# Fitting a helical minibinder to an Lrp/AsnC regulator

The target is an Lrp/AsnC family transcriptional regulator from Microbacterium. Its binding site combines strand residues, nearby helices and a loop.

Target sequence: MVALDETDRAILEELRHDARASMTAIADAVHISRAGAHARIKRLTDAGVITGYSVRTDPVLLGHHASAYVTLAIEQATWQAVSERLRSIPEIEHMALVGGDFDVILLVRANDARDLRRIVLEDIQAIPSIRSTKTTLIFEDYPRN

Starting binder, 80 residues: SYWELVDEFYELYQQYLELKQRVKKGGSPKAERLLREIERYLAAIVRGLNNGADPEKIRRLFRELRRVIRELKREIKRLQ

Structure prediction before any mutation:
Amino acid sequence: MVALDETDRAILEELRHDARASMTAIADAVHISRAGAHARIKRLTDAGVITGYSVRTDPVLLGHHASAYVTLAIEQATWQAVSERLRSIPEIEHMALVGGDFDVILLVRANDARDLRRIVLEDIQAIPSIRSTKTTLIFEDYPRN
Amino acid sequence: SYWELVDEFYELYQQYLELKQRVKKGGSPKAERLLREIERYLAAIVRGLNNGADPEKIRRLFRELRRVIRELKREIKRLQ
Repeated sequence: MVALDETDRAILEELRHDARASMTAIADAVHISRAGAHARIKRLTDAGVITGYSVRTDPVLLGHHASAYVTLAIEQATWQAVSERLRSIPEIEHMALVGGDFDVILLVRANDARDLRRIVLEDIQAIPSIRSTKTTLIFEDYPRN
Repeated sequence: SYWELVDEFYELYQQYLELKQRVKKGGSPKAERLLREIERYLAAIVRGLNNGADPEKIRRLFRELRRVIRELKREIKRLQ
């Protein structure tokens, strides 16, 4: 893990707030030169702290009207194959291998309830190593932006 | 089936969002009370769906929710 100083963290926070901020605006906000800010951002990118840039979107306006957390119990020693299959499902926004009563938790964003049903019953449950699934419906969520 | 109930829930939730917006623009004390009652039914239904409640209990909640929705729609029409 790369050691981050306070200036690095301030630059990252400025970029989290506005990834389109100019180098001048970032440098001014954290009280360093433009060259210094540029060098730090390059170092953070080269080290893998900055993995990329994206847009924030509203899931409802994108047409994602039915979302759920789906928990899975899977056959032992099958995570590699299961994860490869799960990564091919575009409606899965996030997945995590967890410890506890279940082995995997997914965040699924579907267009509607029919689509959510299809994803759970046909795309996910069709994976051979999945022993069981549980779907917890989200009717309102609060993504961090 | 369970998934039919899920589909009905999301359909009624979308109607609720539309009604909520209309009440915000020009409601009444009665419309506000009806909207809150709709919210209570929606919360009870999703809780039941997530916890495996008896489908008949969930269907009864849907019937009551639809009744309150109709009543709110009538109230909004009266105000227009």

The binder's first helix initially lies across target H65, A66, A113 to L121, L137 and F139, while its second meets T136, L137 and F139. Below, residues numbered 50 or lower are the binder's, and higher numbers are the target's.

Every structure and effect on binding here comes from computation, not experiment. Each step applies swaps to the running best and is judged against it.

## Around target L137 and F139

Step 1 is Y2W+Y10F, a variant predicted to bind more tightly than the starting design. In helix 1, Y2 only grazes target T135 and L137, whereas the larger W2 rests against both. F10 gives up tyrosine's hydrogen bonds to the S67 and I138 backbone, keeps H65 and A66, and adds L137. Extra nonpolar contact may explain the gain, and both swaps carry forward.

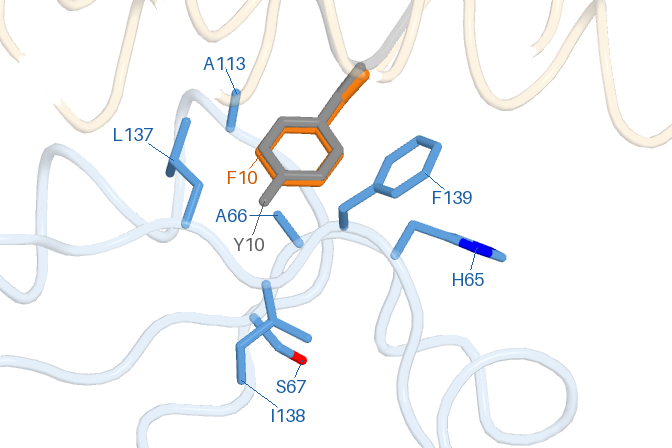
Y10F near target H65, A66 and L137, with the old side chain gray, the new one orange and target residues blue. Only one of the repeated predictions is pictured each time, with dashes for its possible hydrogen bonds; the text counts only contacts that most of the models share.

In step 2, L17M+A43P+L49A+N50K performs far worse in prediction, and the binder cannot be placed reliably. In helix 2, L49 had covered target L137 and N50 had hydrogen-bonded to its backbone, while positions 17 and 43 were marginal. Disturbing those contacts could be costly, but so could putting proline in a helix.

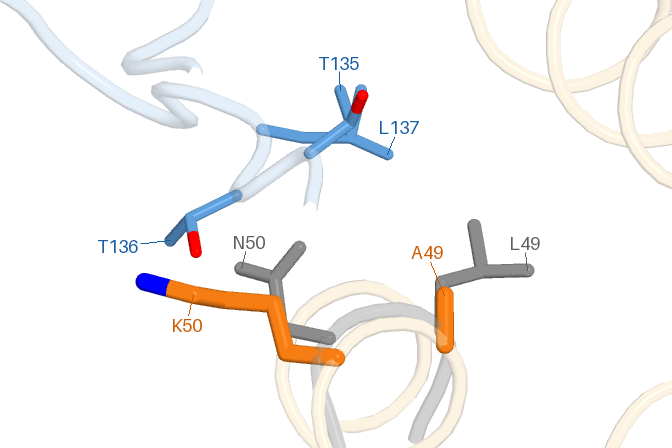
N50K and L49A beside target T135, T136 and L137, with the variant overlaid on the earlier design's pose.

Step 3 brings F9Y+F10V+E39K+L49R, and predicted binding is impaired. With the placement uncertain, only the old contacts offer clues: F9 lay against target F139, and F10 and L49 against L137. Smaller or more polar replacements may suit these greasy residues poorly. The swaps are dropped.

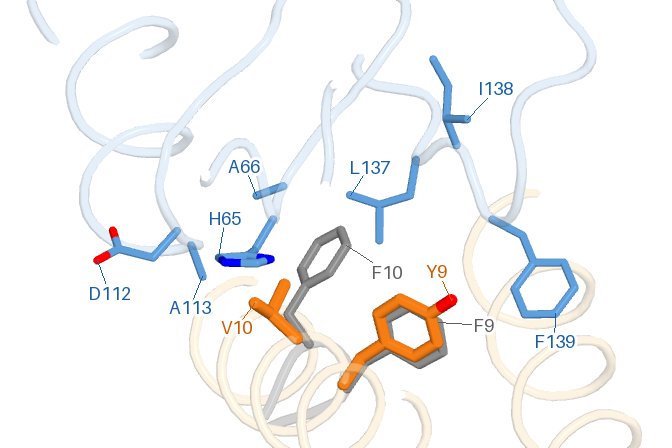
F10V and F9Y near target A66, L137 and F139.

Step 4 examines L17A+A43I, which leaves predicted binding about the same. A17 loses a faint touch on target V60, while I43 sits against F139 more fully than alanine did. The effects may cancel or both be small, and neither swap is kept.

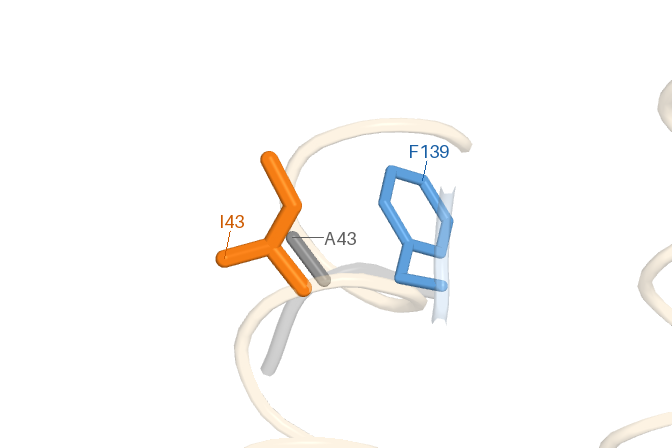
A43I next to target F139.

## Helix 1 along the target's helices and strands

With W3S in step 5, the modelled association deteriorates sharply, and no dependable pose emerges. W3 had spread over target L116, R117, V120 and L121. Serine is too small and polar to cover that patch, and since this swap stands alone, it marks the tryptophan as a likely anchor.

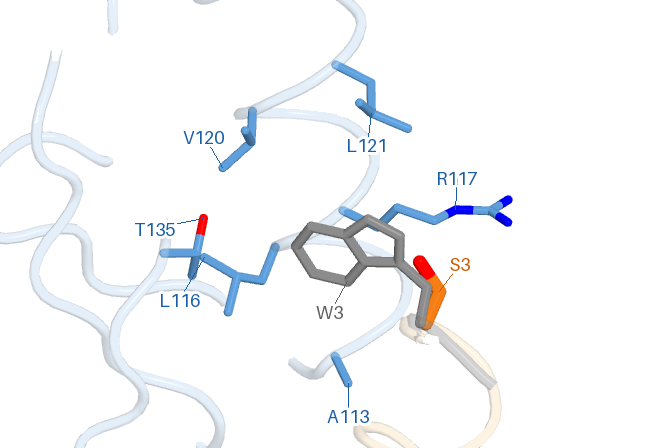
W3S facing target L116, R117, V120 and L121.

Step 6, W2F+W3M+F10Y, is predicted to destabilize the complex greatly, again leaving the pose unresolved. It shrinks the side chain over target T135 and L137, removes the W3 ring and restores the hydroxyl at position 10. Losing W3 is a plausible cause, though it is not isolated here.

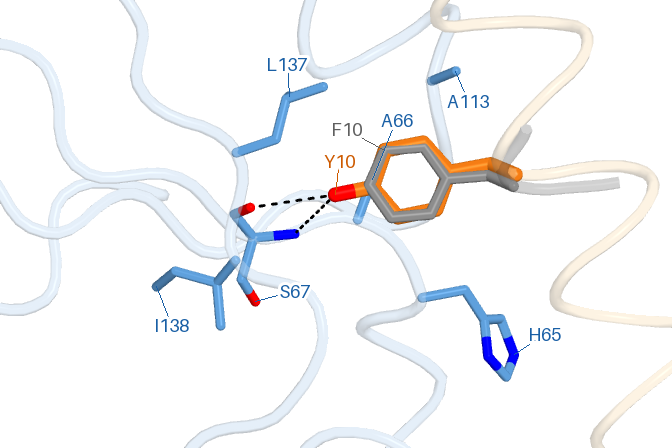
F10Y near target H65, A66, S67 and L137.

Step 7 makes Y13R, and this variant is predicted to bind far more tightly. Y13 simply leaned on target F139; R13 does that and also hydrogen-bonds to its backbone. Arginine's long, flexible arm and hydrogen-bond donors seem well suited to exposed backbone. Binder Y16 and A43 also settle against F139, although F10 leaves H65. This becomes the running best.

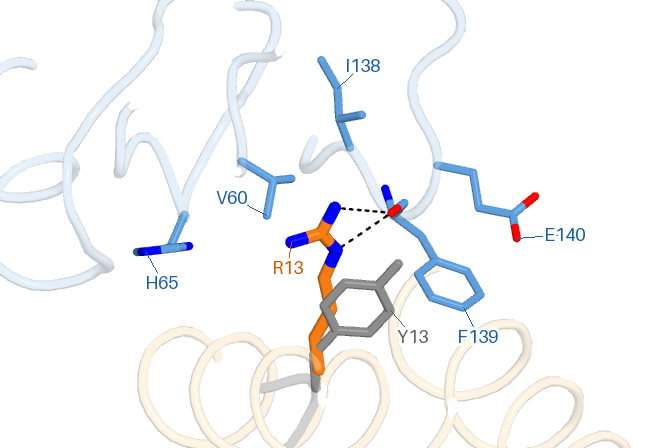
Y13R beside target H65, I138, F139 and E140.

In step 8, the F10E form performs far worse in the model. F10 had reached target A66, A113 and L137, but glutamate retains only A66. Binder L17 also loses V60, while R13 gains a bond to the H65 backbone. A charge in this nonpolar hollow is probably expensive, and F10 stays.

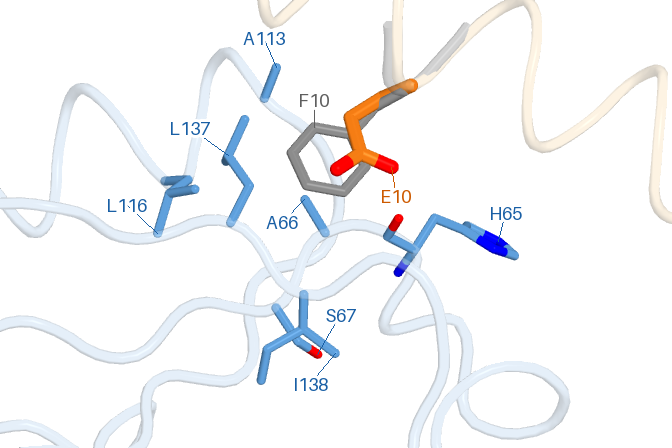
F10E among target A66, A113 and L137.

## Target H65 and the loop around E140

Step 9 tries E11R+Q14I+E39Q, and predicted binding improves. I14 trades glutamine's hydrogen bond to target H65 for purely nonpolar contact, and Q39 lies against F139, which E39 only skimmed. Position 11 stays clear of the target. Binder F10 regains H65, and Y16 hydrogen-bonds to E140. Removing negative charge near that acidic loop may help, and all the swaps are retained.

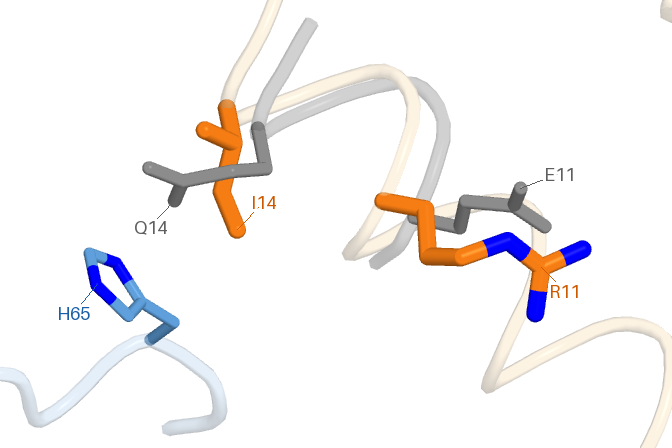
Q14I and E11R, shown with target H65.

Step 10 examines I14L+L17F+Q21R+L42G, which enhances predicted binding. L14 stays against target H65, F17 extends from V60 to E140, and R21 reaches L61 where glutamine made no lasting contact. G42 largely lets go of F139. Elsewhere, F9 gains L137, F10 gains L116 and R13 bonds to the H65 backbone, while the W3–V120, F10–H65 and A43–F139 contacts disappear. Broader coverage by helix 1 may outweigh the losses, and this is the new running best.

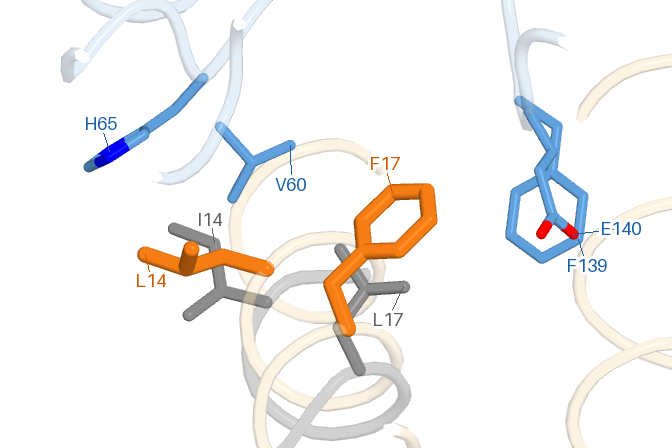
L17F and I14L near target V60, H65 and E140.

With F10W+L14K+Y16D+A43F in step 11, the predicted association deteriorates severely. W10 actually touches more, adding target H65 and S67, while K14 keeps H65 and F43 meets F139. But D16 abandons F139 and E140, and R13 loses its bonds to the H65 and I138 backbone. An acid near E140 or crowding by W10 could be responsible. Nothing is kept.

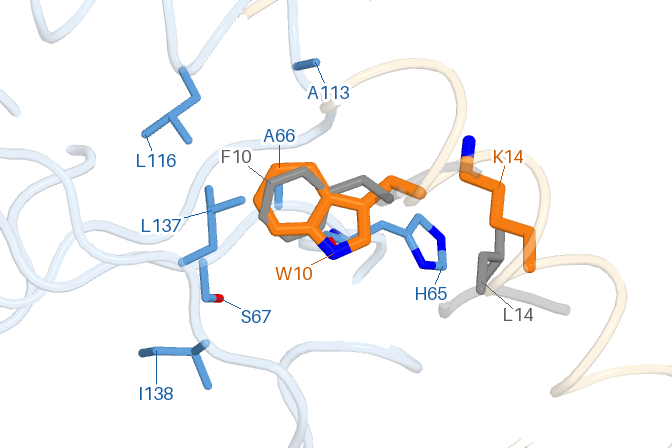
F10W and L14K near target H65, A66, S67 and L137.

Step 12, D7E+F9Y+R13H+F17L, strongly destabilizes the modelled complex. By now R13 bonds to the backbone of target H65, I138 and F139 and forms a salt bridge with D141. The shorter H13 keeps only its hold on F139, a likely source of the loss. Y9 also slips off L137 and nearly off F139, and L17 misses E140, while E7 still meets A113.

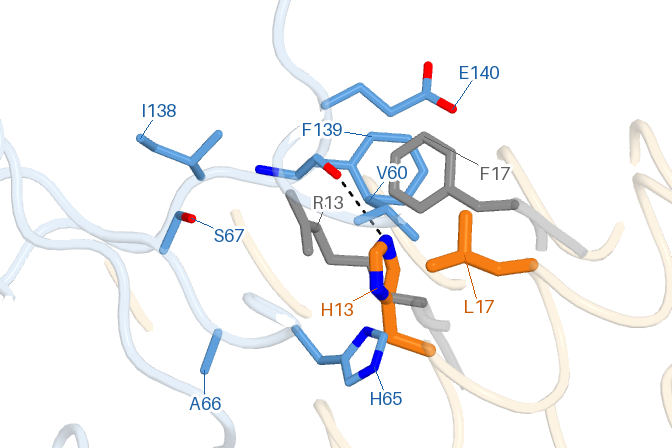
R13H and F17L near target V60, H65, I138, F139 and E140.

## Helix 1 from target A113 to E140

Step 13 gives the D7L+F10L+Y16F+R21L variant, predicted to bind far less tightly. L7 preserves the contact with target A113, but L10 falls short of L116 and L137. F16 lacks the hydroxyl that bonded to E140, and L21 loses L61. Being hydrophobic is apparently no substitute for reach or a well-placed polar group.

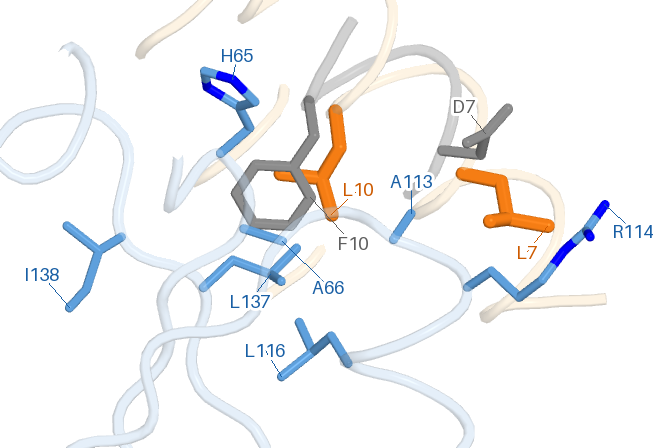
F10L and D7L near target A66, A113, L116 and L137.

In step 14, F10M+Y16K is computed to perform far worse. M10 holds target A66 and L137 but loses A113 and L116. K16 stays against F139 and replaces tyrosine's hydrogen bond to E140 with a salt bridge. That charge pair does not rescue the design, which may miss either aromatic ring or both.

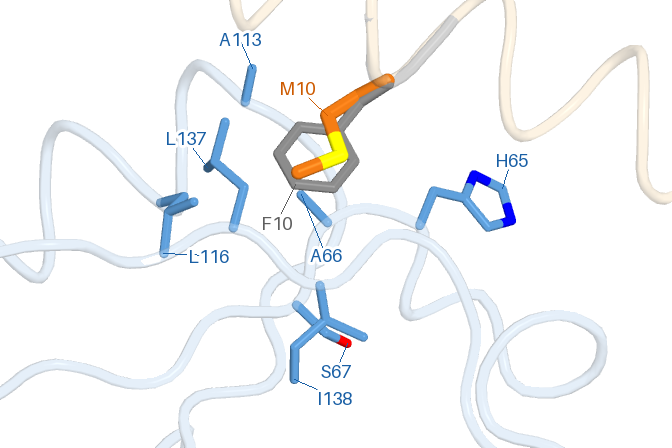
F10M among target A66, A113, L116 and L137.

Step 15 is Y16K+K20Y+G42Y+L49V, and predicted binding is badly impaired. K16 again pairs with target E140 but now loses F139, while Y20 forfeits K20's own salt bridge to E140. Y42 gains F139 and V49 keeps L137. The salt bridge has effectively moved at the price of Y16's ring, which looks a poor trade.

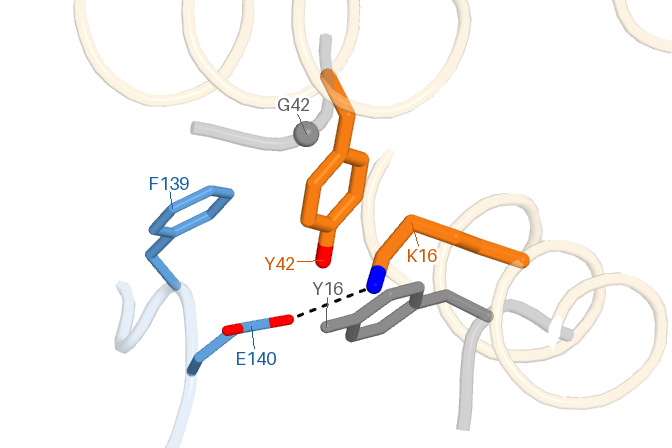
Y16K and G42Y beside target F139 and E140.

Step 16 examines V6I+F9M+L14M+Y16W, which greatly diminishes predicted binding. Each new side chain keeps its predecessor's neighbors among target H65, L137, F139 and E140, though W16 makes no hydrogen bond to E140. The W2–L137 and F10–L116 contacts and R13's bond to I138 also vanish. These small shifts do not clearly explain so large a drop.

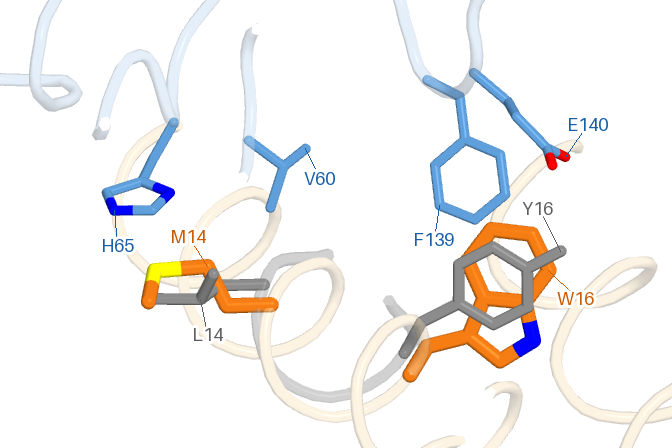
Y16W and L14M near target H65, F139 and E140.

## Either side of target F139

With Q39L in step 17, the modelled association deteriorates. Leucine still touches target F139, but cannot make the hydrogen bonds that Q39 now forms with E140 and Y142. This lone swap suggests that the amide itself matters, and Q39 stays.

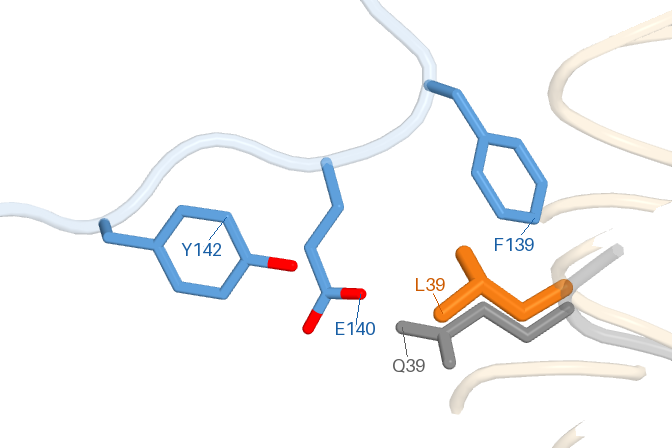
Q39L beside target F139, E140 and Y142.

Step 18, F9L+L14Y, is predicted to destabilize the complex. L9 keeps target F139 but no longer spans to L137, while Y14 adds V60 to its H65 contact. Binder F10 exchanges L116 for H65, Q39 leaves F139, and R13 comes close to the target's like-charged R109. Lost coverage and repulsion may both contribute, and the swaps are discarded.

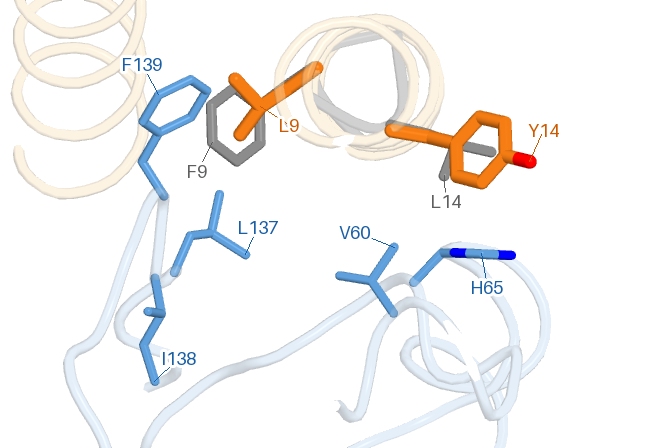
F9L and L14Y near target V60, H65, L137 and F139.

## What this target wants

The overall best is the design from step 10, carrying Y2W+Y10F+E11R+Y13R+Q14L+L17F+Q21R+E39Q+L42G. It has a confidently modelled interface and is predicted to bind far better than the start.

Final sequence: SWWELVDEFFRLRLQYFELKRRVKKGGSPKAERLLREIQRYGAAIVRGLNNGADPEKIRRLFRELRRVIRELKREIKRLQ

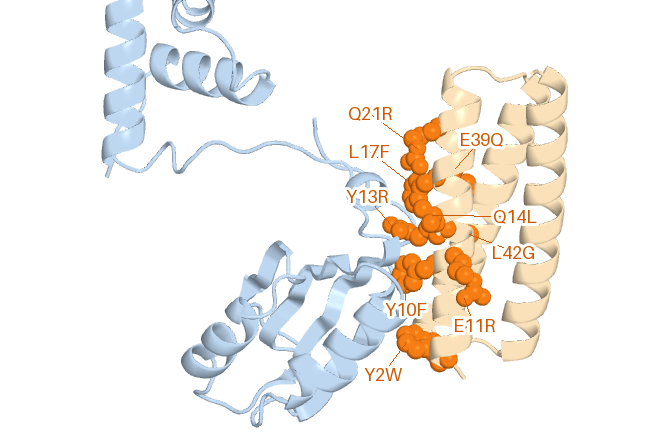
The final complex, with the target pale blue, the binder pale orange and side chains that differ from the start as orange spheres.

The predictions favor a nonpolar core with polar links along the target's loop. Single swaps give the clearest support for a large aromatic, W3, over target L116 and R117; F10 in the hollow between A66, A113, L116 and L137; a long, positive R13 reaching the backbone and D141; and an amide, Q39, bonding to E140 and Y142.

Support for the rest comes from grouped swaps or contacts alone. Binder W2, V6, F9, V46 and L49 cover target L137, with N50 bonding to its backbone. Y16 offers a ring to F139 and a hydroxyl to E140, which also pairs with K20. L14, F17 and R21 extend the interface over H65, V60 and L61.

The predictions argue against a small polar residue at position 3, an acid at 10 and a purely greasy side chain at 39. More tentatively, they discourage replacing R13 or Y16, resizing F10 in either direction and putting proline in helix 2.